Point mutations in a nanobody designed against a putative Se/S carrier protein-like domain

The target was a bacterial protein annotated as a putative Se/S carrier protein-like domain-containing protein, and the sequence used may represent a single domain of it. The site considered here was a largely helical surface, and the binder was a nanobody (VHH) of 115 residues.

Target sequence: MNEEYAVVLVHSTSHAIRGERLLSGAGVPCRLIPVPRYLSSDCGSCIRIKSGDSERAESLLRDGGVGVEAVKPYGPL

Starting nanobody sequence: QLQLVESGGGLVQAGGSMRLSCAASRNISTYAVGWHRQAPGKQRELVAKILLSYIEYADSVKGRFTISRDNTKNTVYLQMNSLKVEDTAVYYCAAYDFDTDEDYWGQGTQVTVSS

The predicted pose of the binder on its target:
């Protein structure tokens, strides 16, 4: 229910690592986490951010050459 | 190998202005680029940083200094206004490559603010 956080889904784990570095360097609080199972059956990493930062994070990532596949709500289930 | 060359330093009276330039030997448009300074006997400190649309300033320079860049010239600038004696330092340009996790540093340019 709580939509305080969102996850940024990216092309690969290497994109997630690069993206986390970029967002951290731009002052966006974020953390690498495993992709939640309810979003994908594949193993991988994504970037957890605050929901209020979604547009800013997406813009920074795209401008920095990190392709964003999707931004989805994240919360405990 | 990335090379950074600072220029524009010198002597200026308090209250004056000065513009520093950091010329890169190749494209740095996706790098985090920052100006740092080190006064005698003090630790090096971040003054301003630019990364894409993100800009950050040290509290001591907010409202007085402006960082900008011209990606067509591979150059980052620091416009310093309302200079104070406390701004006297060697100013260094630094660039960080997210792909290689490596920092690159220039040789520094001296800024001296006289009262």
């Amino acid at each position: 229910m709580n939509e305080e956080y969102a996850v940024v889904l990216v092309h690969s784990t290497s994109h997630a690592i690069r993206g986390e570095r970029l967002l951290s360097g731009a002052g966006v609080p974020c953390r690498l986490i495993p992709v939640p199972r309810y979003l994908s059956s594949d193993c991988g990493s994504c970037i957890r951010i605050k929901s209020g930062d979604s547009e800013r994070a997406e813009s920074l990532l795209r401008d920095g050459g990190v392709g964003v596949e999707a931004v989805k709500p994240y919360g405990p289930l | 190998q990335l090379q950074l060359v600072e220029s524009g330093g010198g002597l200026v009276q308090a209250g004056g202005s000065m513009r520093l330039s950091c010329a890169a030997s190749r494209n740095i448009s996706t790098y985090a680029v920052g100006w740092h300074r080190q006064a005698p006997g003090k630790q090096r400190e971040l003054v301003a940083k630019i990364l894409l649309s993100y800009i950050e300033y040290a509290d001591s320079v907010k409202g007085r200094f402006t960082i900008s860049r011209d990606n067509t010239k591979n150059t980052v600038y620091l416009q310093m206004n309302s200079l104070k004696v406390e701004d006297t330092a060697v100013y260094y340009c630094a660039a960080y490559d997210f792909d290689t996790d490596e920092d690159y540093w220039g040789q520094g340019t001296q800024v001296t603010v006289s009262s």

Residues were numbered sequentially along each chain, not by an antibody scheme. The site comprised target Arg18, Arg21, Leu22, Gly25, Ala26, Leu60, Asp63 and Gly64 in helices, together with Gly27 and Val66 in loops. All structures and binding outcomes were computational predictions, and none was checked by experiment. Each design carried one mutation and was compared with the parent sequence, meaning the best sequence up to that point. The first parent was the starting nanobody, which could not be placed on the target with confidence.

Design 1 changed Tyr96 to Trp in CDR3 of the nanobody and ranked far higher than the starting sequence. The complex now had a defined arrangement, in which Trp96 lay against target Arg21. An indole offers an arginine a broader, more electron-rich face than a phenol does, which may explain the gain, although there were no reliable tyrosine contacts for comparison. Trp96 was carried forward, and this design became the parent sequence.

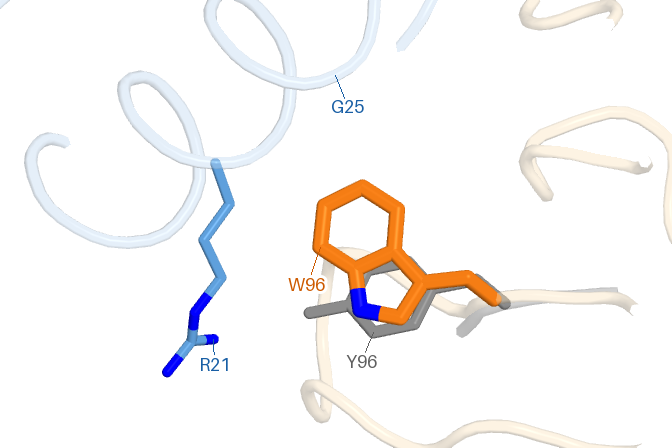
Tyr96 to Trp near target Arg21 and Gly25, with the old side chain in gray, the new one in orange and the target residues in blue. Only one of the repeated predictions is pictured each time, with dashes for its possible hydrogen bonds; a bond that most other predictions lack is treated as absent in the text.

In design 2, Leu52 to Val in CDR2, predicted affinity fell sharply. Leu52 had rested against target Leu22, Leu60 and Asp63, reaching both helical segments of the site, whereas the valine variant had no reliable placement. Valine is also hydrophobic, but it is shorter and branches next to the backbone, so it probably could not reach far enough to cover the target leucines. Leu52 was retained.

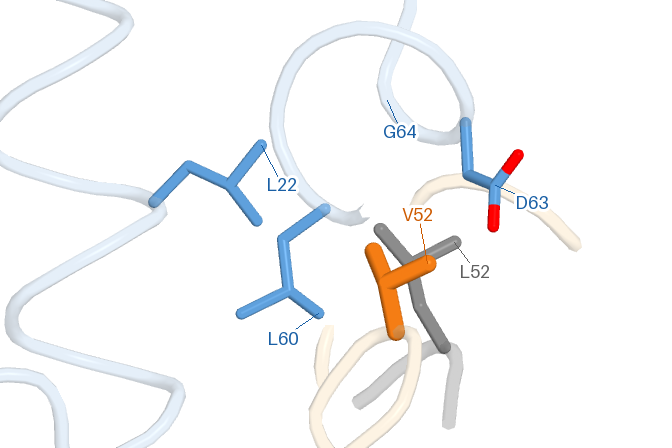
Leu52 to Val, with the variant laid onto the parent's pose, alongside target Leu22, Leu60, Asp63 and Gly64.

Design 3 introduced Thr100 to Asp in CDR3, and the modelled interaction became much weaker. Thr100 had only grazed target Arg21, yet with aspartate the arrangement of the complex became uncertain. So marginal a contact did not explain the size of the loss. Adding a negative charge near an arginine was evidently no guarantee of improvement, and the mutation was discarded.

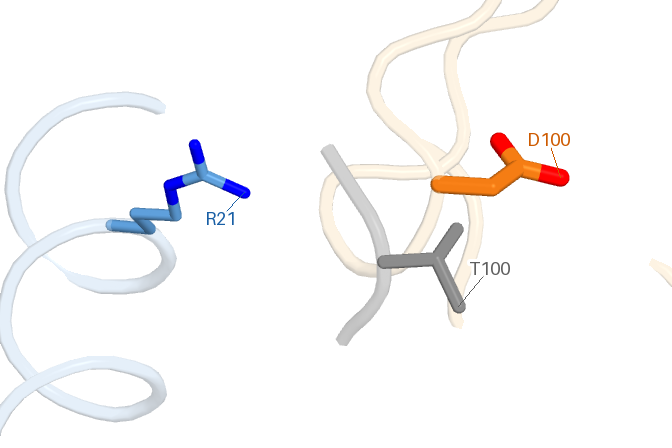
Thr100 to Asp, shown with target Arg21.

Phe98 to Met, also in CDR3, left design 4 ranked far below the parent sequence. Phe98 had sat among target Arg18, Arg21, Leu22, Gly64 and Val66, while its backbone formed a hydrogen bond with Arg21. No dependable binding mode emerged with methionine. A thin, flexible side chain was probably a poor substitute for a flat, rigid ring that could meet both the arginines and the nonpolar surface beside them. The parent kept Phe98.

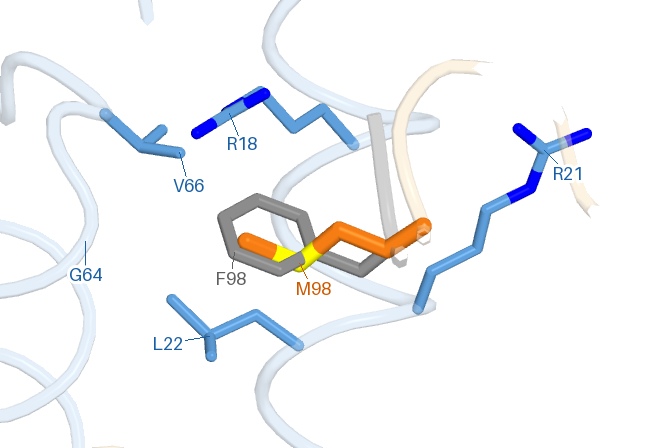
Phe98 to Met among target Arg18, Arg21, Leu22, Gly64 and Val66.

Design 5 carried Phe98 to Leu, and predicted affinity decreased greatly. Leucine preserved the backbone hydrogen bond to target Arg21 and still touched Arg21 and Leu22, but it lost the contacts that phenylalanine had made with Arg18, Gly64 and Val66. The effect extended to CDR2, where nanobody Leu52 lost contact with target Leu60 and nanobody Tyr54 with target Gly27. This suggested that the smaller side chain filled only part of the space and altered how the whole nanobody was seated. The mutation was not adopted.

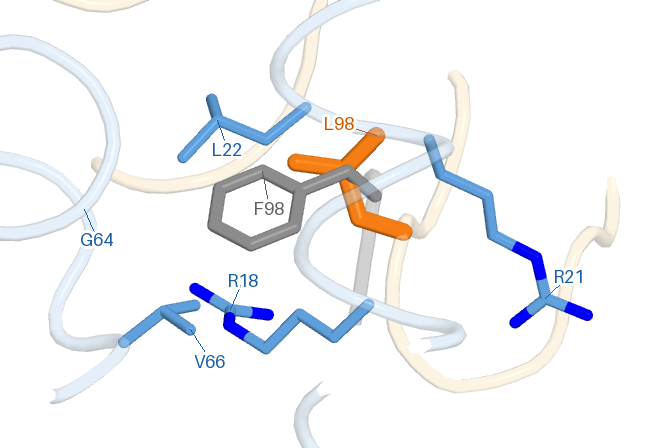
Phe98 to Leu, with target Arg18, Arg21, Leu22, Gly64 and Val66 drawn around it.

With Trp96 to Pro, design 6 ranked much lower than its parent. Tryptophan had leaned on target Arg21, and the proline variant could not be positioned reliably. Proline removes the aromatic face, restricts the backbone and lacks an amide hydrogen, so lost packing and a distorted start to CDR3 were both plausible causes. Trp96 stayed in place.

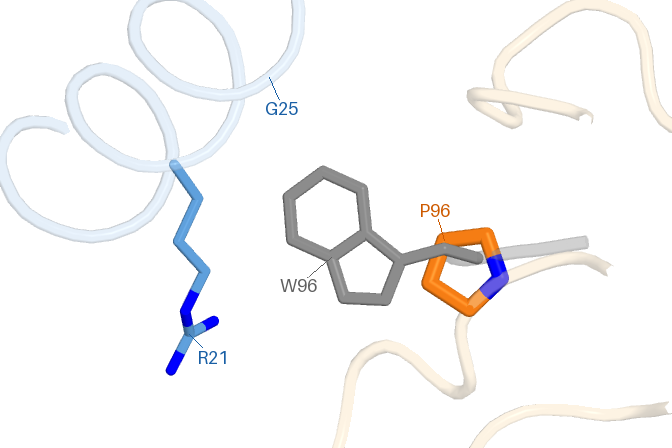
Trp96 to Pro, with the variant superimposed on the parent's pose, near target Arg21 and Gly25.

Design 7 changed Ala32 to Ser in CDR1, and predicted affinity rose. Neither residue made a persistent contact with the target, so the contacts did not account for the improvement. The added hydroxyl may have helped to organize the nanobody's own loops, but this remained conjecture. Ser32 joined Trp96 in the new parent sequence.

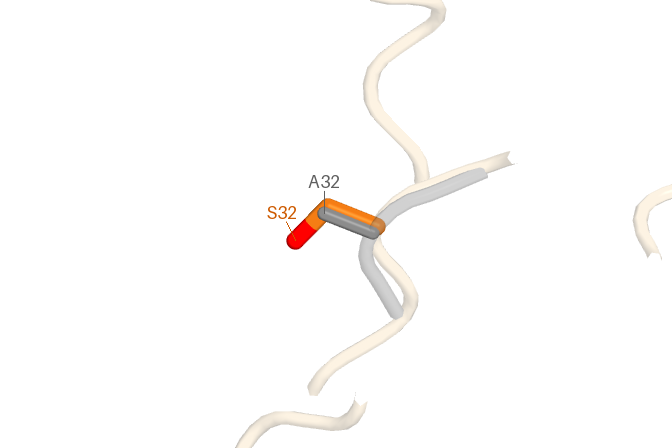
Ala32 to Ser, with no target residue close enough to be drawn.

The mutation in design 8 was Asp101 to Ser in CDR3, which greatly weakened the modelled interaction. Aspartate had lain against target Arg21, and serine replaced that packing with a hydrogen bond to the same residue. The new bond apparently did not make up for what was removed. Although Asp101 formed no salt bridge in the model, its negative charge may have complemented the arginine, or its carboxylate may have supported the shape of the loop. The parent sequence was unchanged.

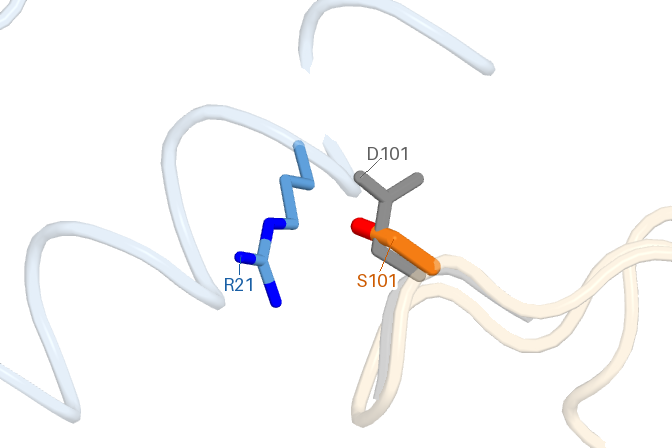
Asp101 to Ser beside target Arg21.

Design 9 reverted Trp96 to Tyr, now in the presence of Ser32, and ranked far lower. Where tryptophan had packed against target Arg21, tyrosine made only glancing contact. In addition, nanobody Leu51 came away from target Leu22, and nanobody Phe98 from target Arg18 and Gly64. In agreement with design 1, the larger ring seemed both to engage the arginine and to help hold other interface residues in position. The reversion was dropped.

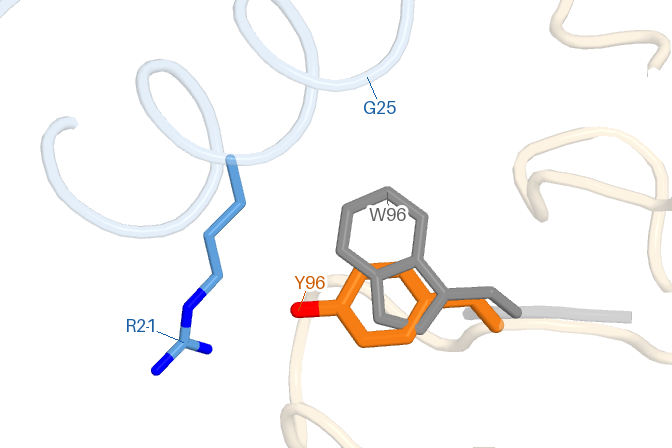
Trp96 to Tyr, shown with target Arg21 and Gly25.

Asp101 to Pro, in design 10, caused a steep fall in predicted affinity. The parent's aspartate had been in contact with target Arg21, while the variant gave no trustworthy model of the complex. Like serine, proline removed the carboxylate, and its ring may also have forced an unsuitable backbone shape on CDR3. Asp101 was kept.

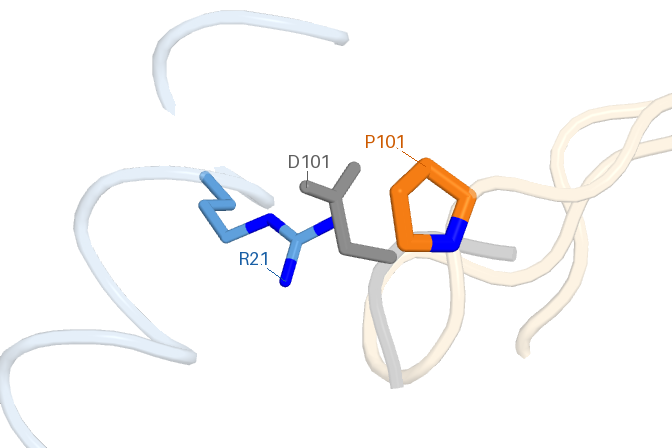
Asp101 to Pro next to target Arg21.

In design 11, Asp99 to Arg in CDR3, predicted affinity increased. Asp99 had formed a salt bridge with target Arg18 and a backbone hydrogen bond with target Arg21. Arginine kept the backbone bond and, in place of the salt bridge, laid its side chain against Arg18. Charge alone would have argued against this exchange. However, an exposed salt bridge often contributes little because water competes for both partners, and arginines can pack together through their aliphatic stems or flat guanidinium groups, so the new contact may have been worth more than the ion pair. Arg99 was carried forward with Ser32 and Trp96.

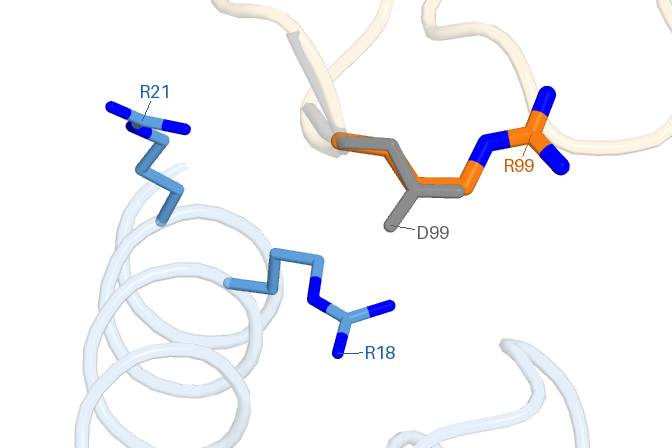
Asp99 to Arg, shown with target Arg18 and Arg21.

Design 12 applied Thr100 to Asp to this updated parent and ranked lower. Threonine and aspartate each only brushed target Arg21, and the added carboxylate gained no salt bridge. The loss was less severe than in design 3, and this time the complex kept a defined arrangement, but the contacts again offered no explanation. An effect on the conformation of CDR3 would be consistent with both results. Thr100 remained in the parent sequence.

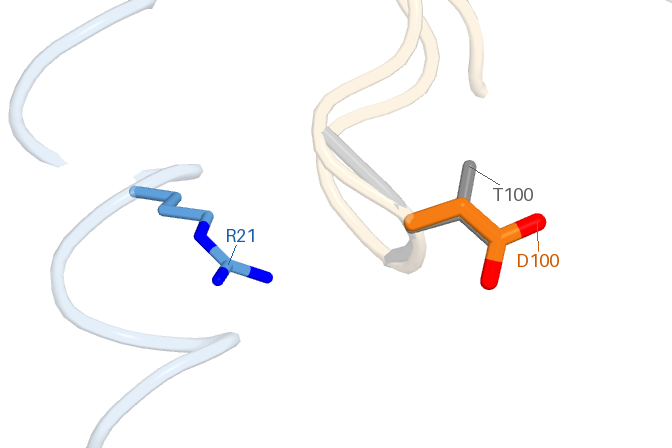
Thr100 to Asp in the Arg99 background, beside target Arg21.

Design 13 repeated Phe98 to Leu, with Ser32 and Arg99 now present, and the modelled interaction was far weaker. In the parent, Phe98 still contacted target Arg18, Arg21, Leu22, Gly64 and Val66 and held its backbone hydrogen bond to Arg21. The leucine variant, which had retained a partial interface in design 5, now lacked a convincing orientation altogether. The intervening gains had apparently not relieved the need for the ring, and the mutation was rejected.

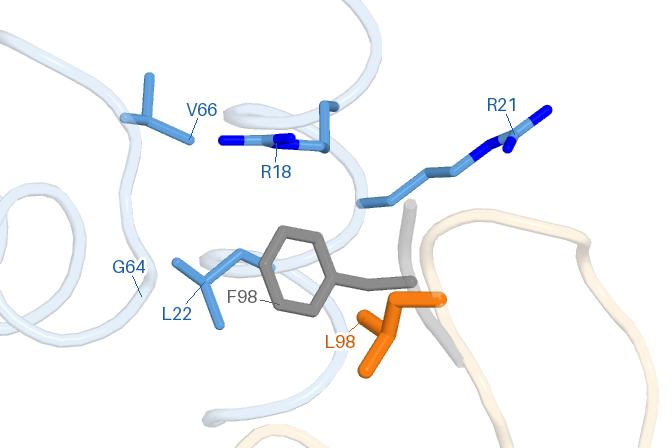
Phe98 to Leu in the Ser32 and Arg99 background, among target Arg18, Arg21, Leu22, Gly64 and Val66.

For design 14, Tyr54 to Leu in CDR2, the outcome was a large decrease in predicted affinity. Tyr54 had covered target Ala26 and Gly27, where a helix gives way to a loop, and with leucine the nanobody's position was no longer well defined. Such small residues leave the target backbone accessible, and a flat aromatic ring probably matched that surface better than a branched aliphatic group. A role for the tyrosine hydroxyl could not be excluded. Tyr54 was retained.

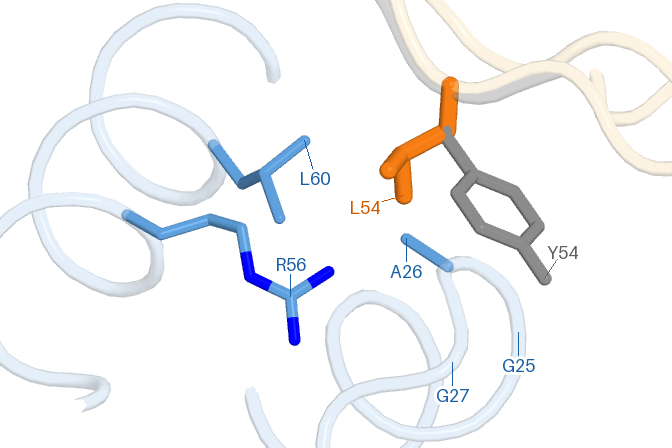
Tyr54 to Leu, with the variant laid onto the parent's pose, near target Gly25, Ala26, Gly27, Arg56 and Leu60.

Design 15, Phe98 to Ile, ranked far below the parent sequence. Phenylalanine had spanned the site from target Arg18, Arg21 and Leu22 across to Gly64 and Val66, but isoleucine yielded no reliable complex in which to trace these contacts or the backbone hydrogen bond. Since methionine, leucine and isoleucine had all fared poorly, hydrophobicity alone appeared insufficient here, and the size and flatness of the ring probably mattered. Phe98 was again kept.

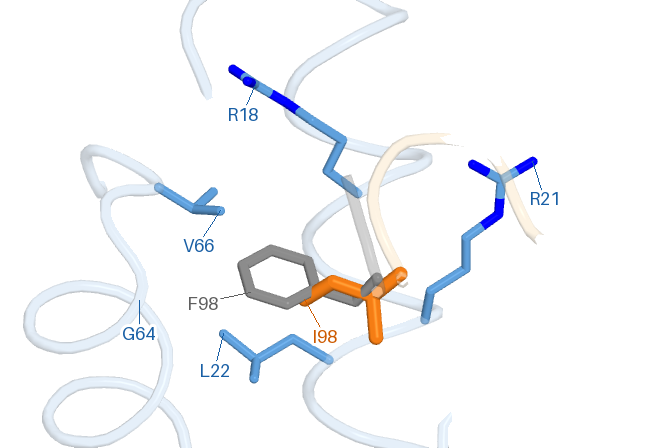
Phe98 to Ile, surrounded by target Arg18, Arg21, Leu22, Gly64 and Val66.

Design 16 changed Asp101 to Val, and predicted affinity fell by a wide margin. Valine rested against target Arg21 as aspartate had done, so the contacts alone did not explain the result. Serine, proline and valine differ widely, but all lack the carboxylate, which pointed to a role for that group in offsetting nearby positive charge or stabilizing the loop. The mutation was not carried forward.

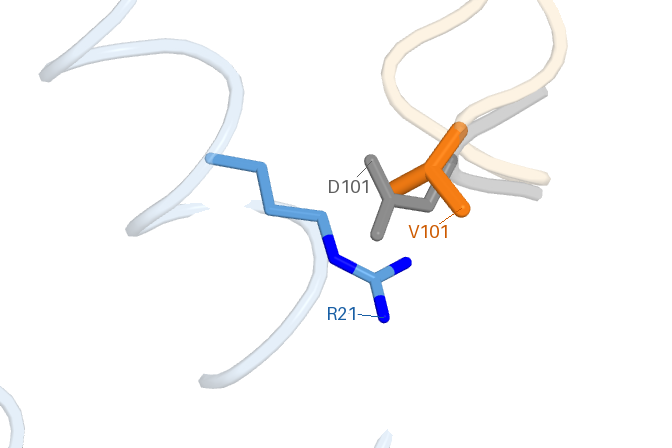
Asp101 to Val, shown with target Arg21.

In design 17, Lys49 to Thr in CDR2, the modelled interaction weakened markedly. Lys49 had donated a hydrogen bond to the backbone of target Gly25, and the threonine variant could not be confidently located on the target. Carbonyl groups near the C-terminal end of a helix often lack partners within the helix and are well suited to a lysine amine. Threonine, being short and uncharged, presumably could not reach this one. Lys49 was retained.

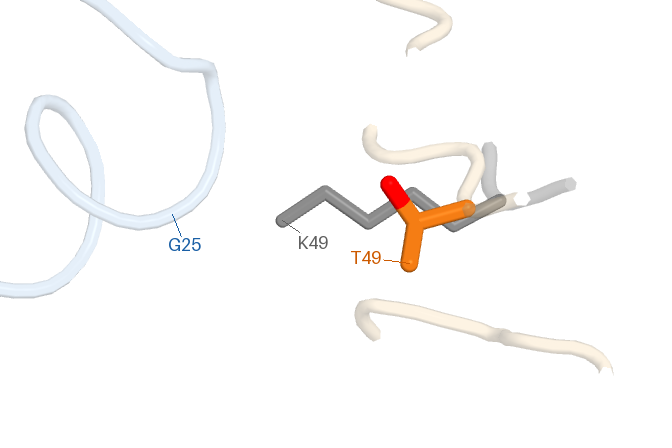
Lys49 to Thr near target Gly25.

The best sequence overall was design 11, which combined Ala32 to Ser, Tyr96 to Trp and Asp99 to Arg. It ranked far higher than the starting nanobody, and its interface was predicted with confidence.

Final nanobody sequence: QLQLVESGGGLVQAGGSMRLSCAASRNISTYSVGWHRQAPGKQRELVAKILLSYIEYADSVKGRFTISRDNTKNTVYLQMNSLKVEDTAVYYCAAWDFRTDEDYWGQGTQVTVSS

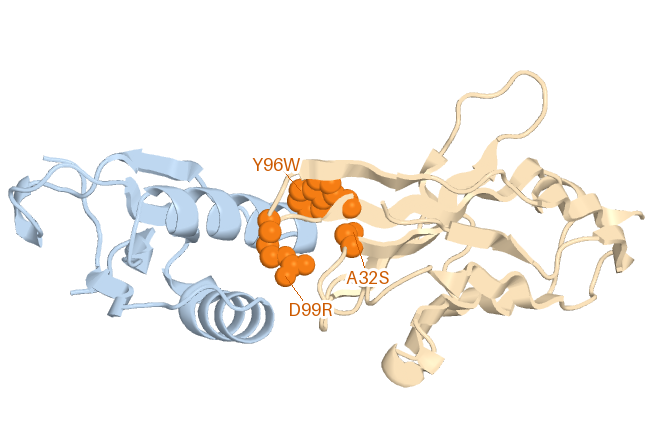
The whole final complex, with the target in pale blue, the nanobody in pale orange and the side chains that differ from the start (Ser32, Trp96 and Arg99) as orange spheres.

Taken together, the predictions favored a binder that gathered CDR3 around target Arg21 and covered the adjoining nonpolar surface with CDR2. In CDR3 they favored the large indole of Trp96 against Arg21, the ring of Phe98 between the two helical segments, and the carboxylate-bearing Asp101 beside Arg21, with the backbone at positions 98 and 99 hydrogen bonded to that same arginine. At position 99, an arginine lying against target Arg18 was preferred to a salt-bridging aspartate. In CDR2 they favored the long hydrogen bond donor Lys49 for the backbone of target Gly25, the hydrophobic reach of Leu52 for target Leu22 and Leu60, and the aromatic Tyr54 over target Ala26 and Gly27. Nanobody Leu51 also contacted target Leu22, Gly25 and Ala26, but was never varied, and Ser32 was preferred to alanine without any steady target contact. The predictions disfavored nonaromatic replacements at binder positions 54, 96 and 98, the smaller tyrosine ring at 96, shorter side chains at 49 and 52, aspartate at 100, and loss of the aspartate at 101.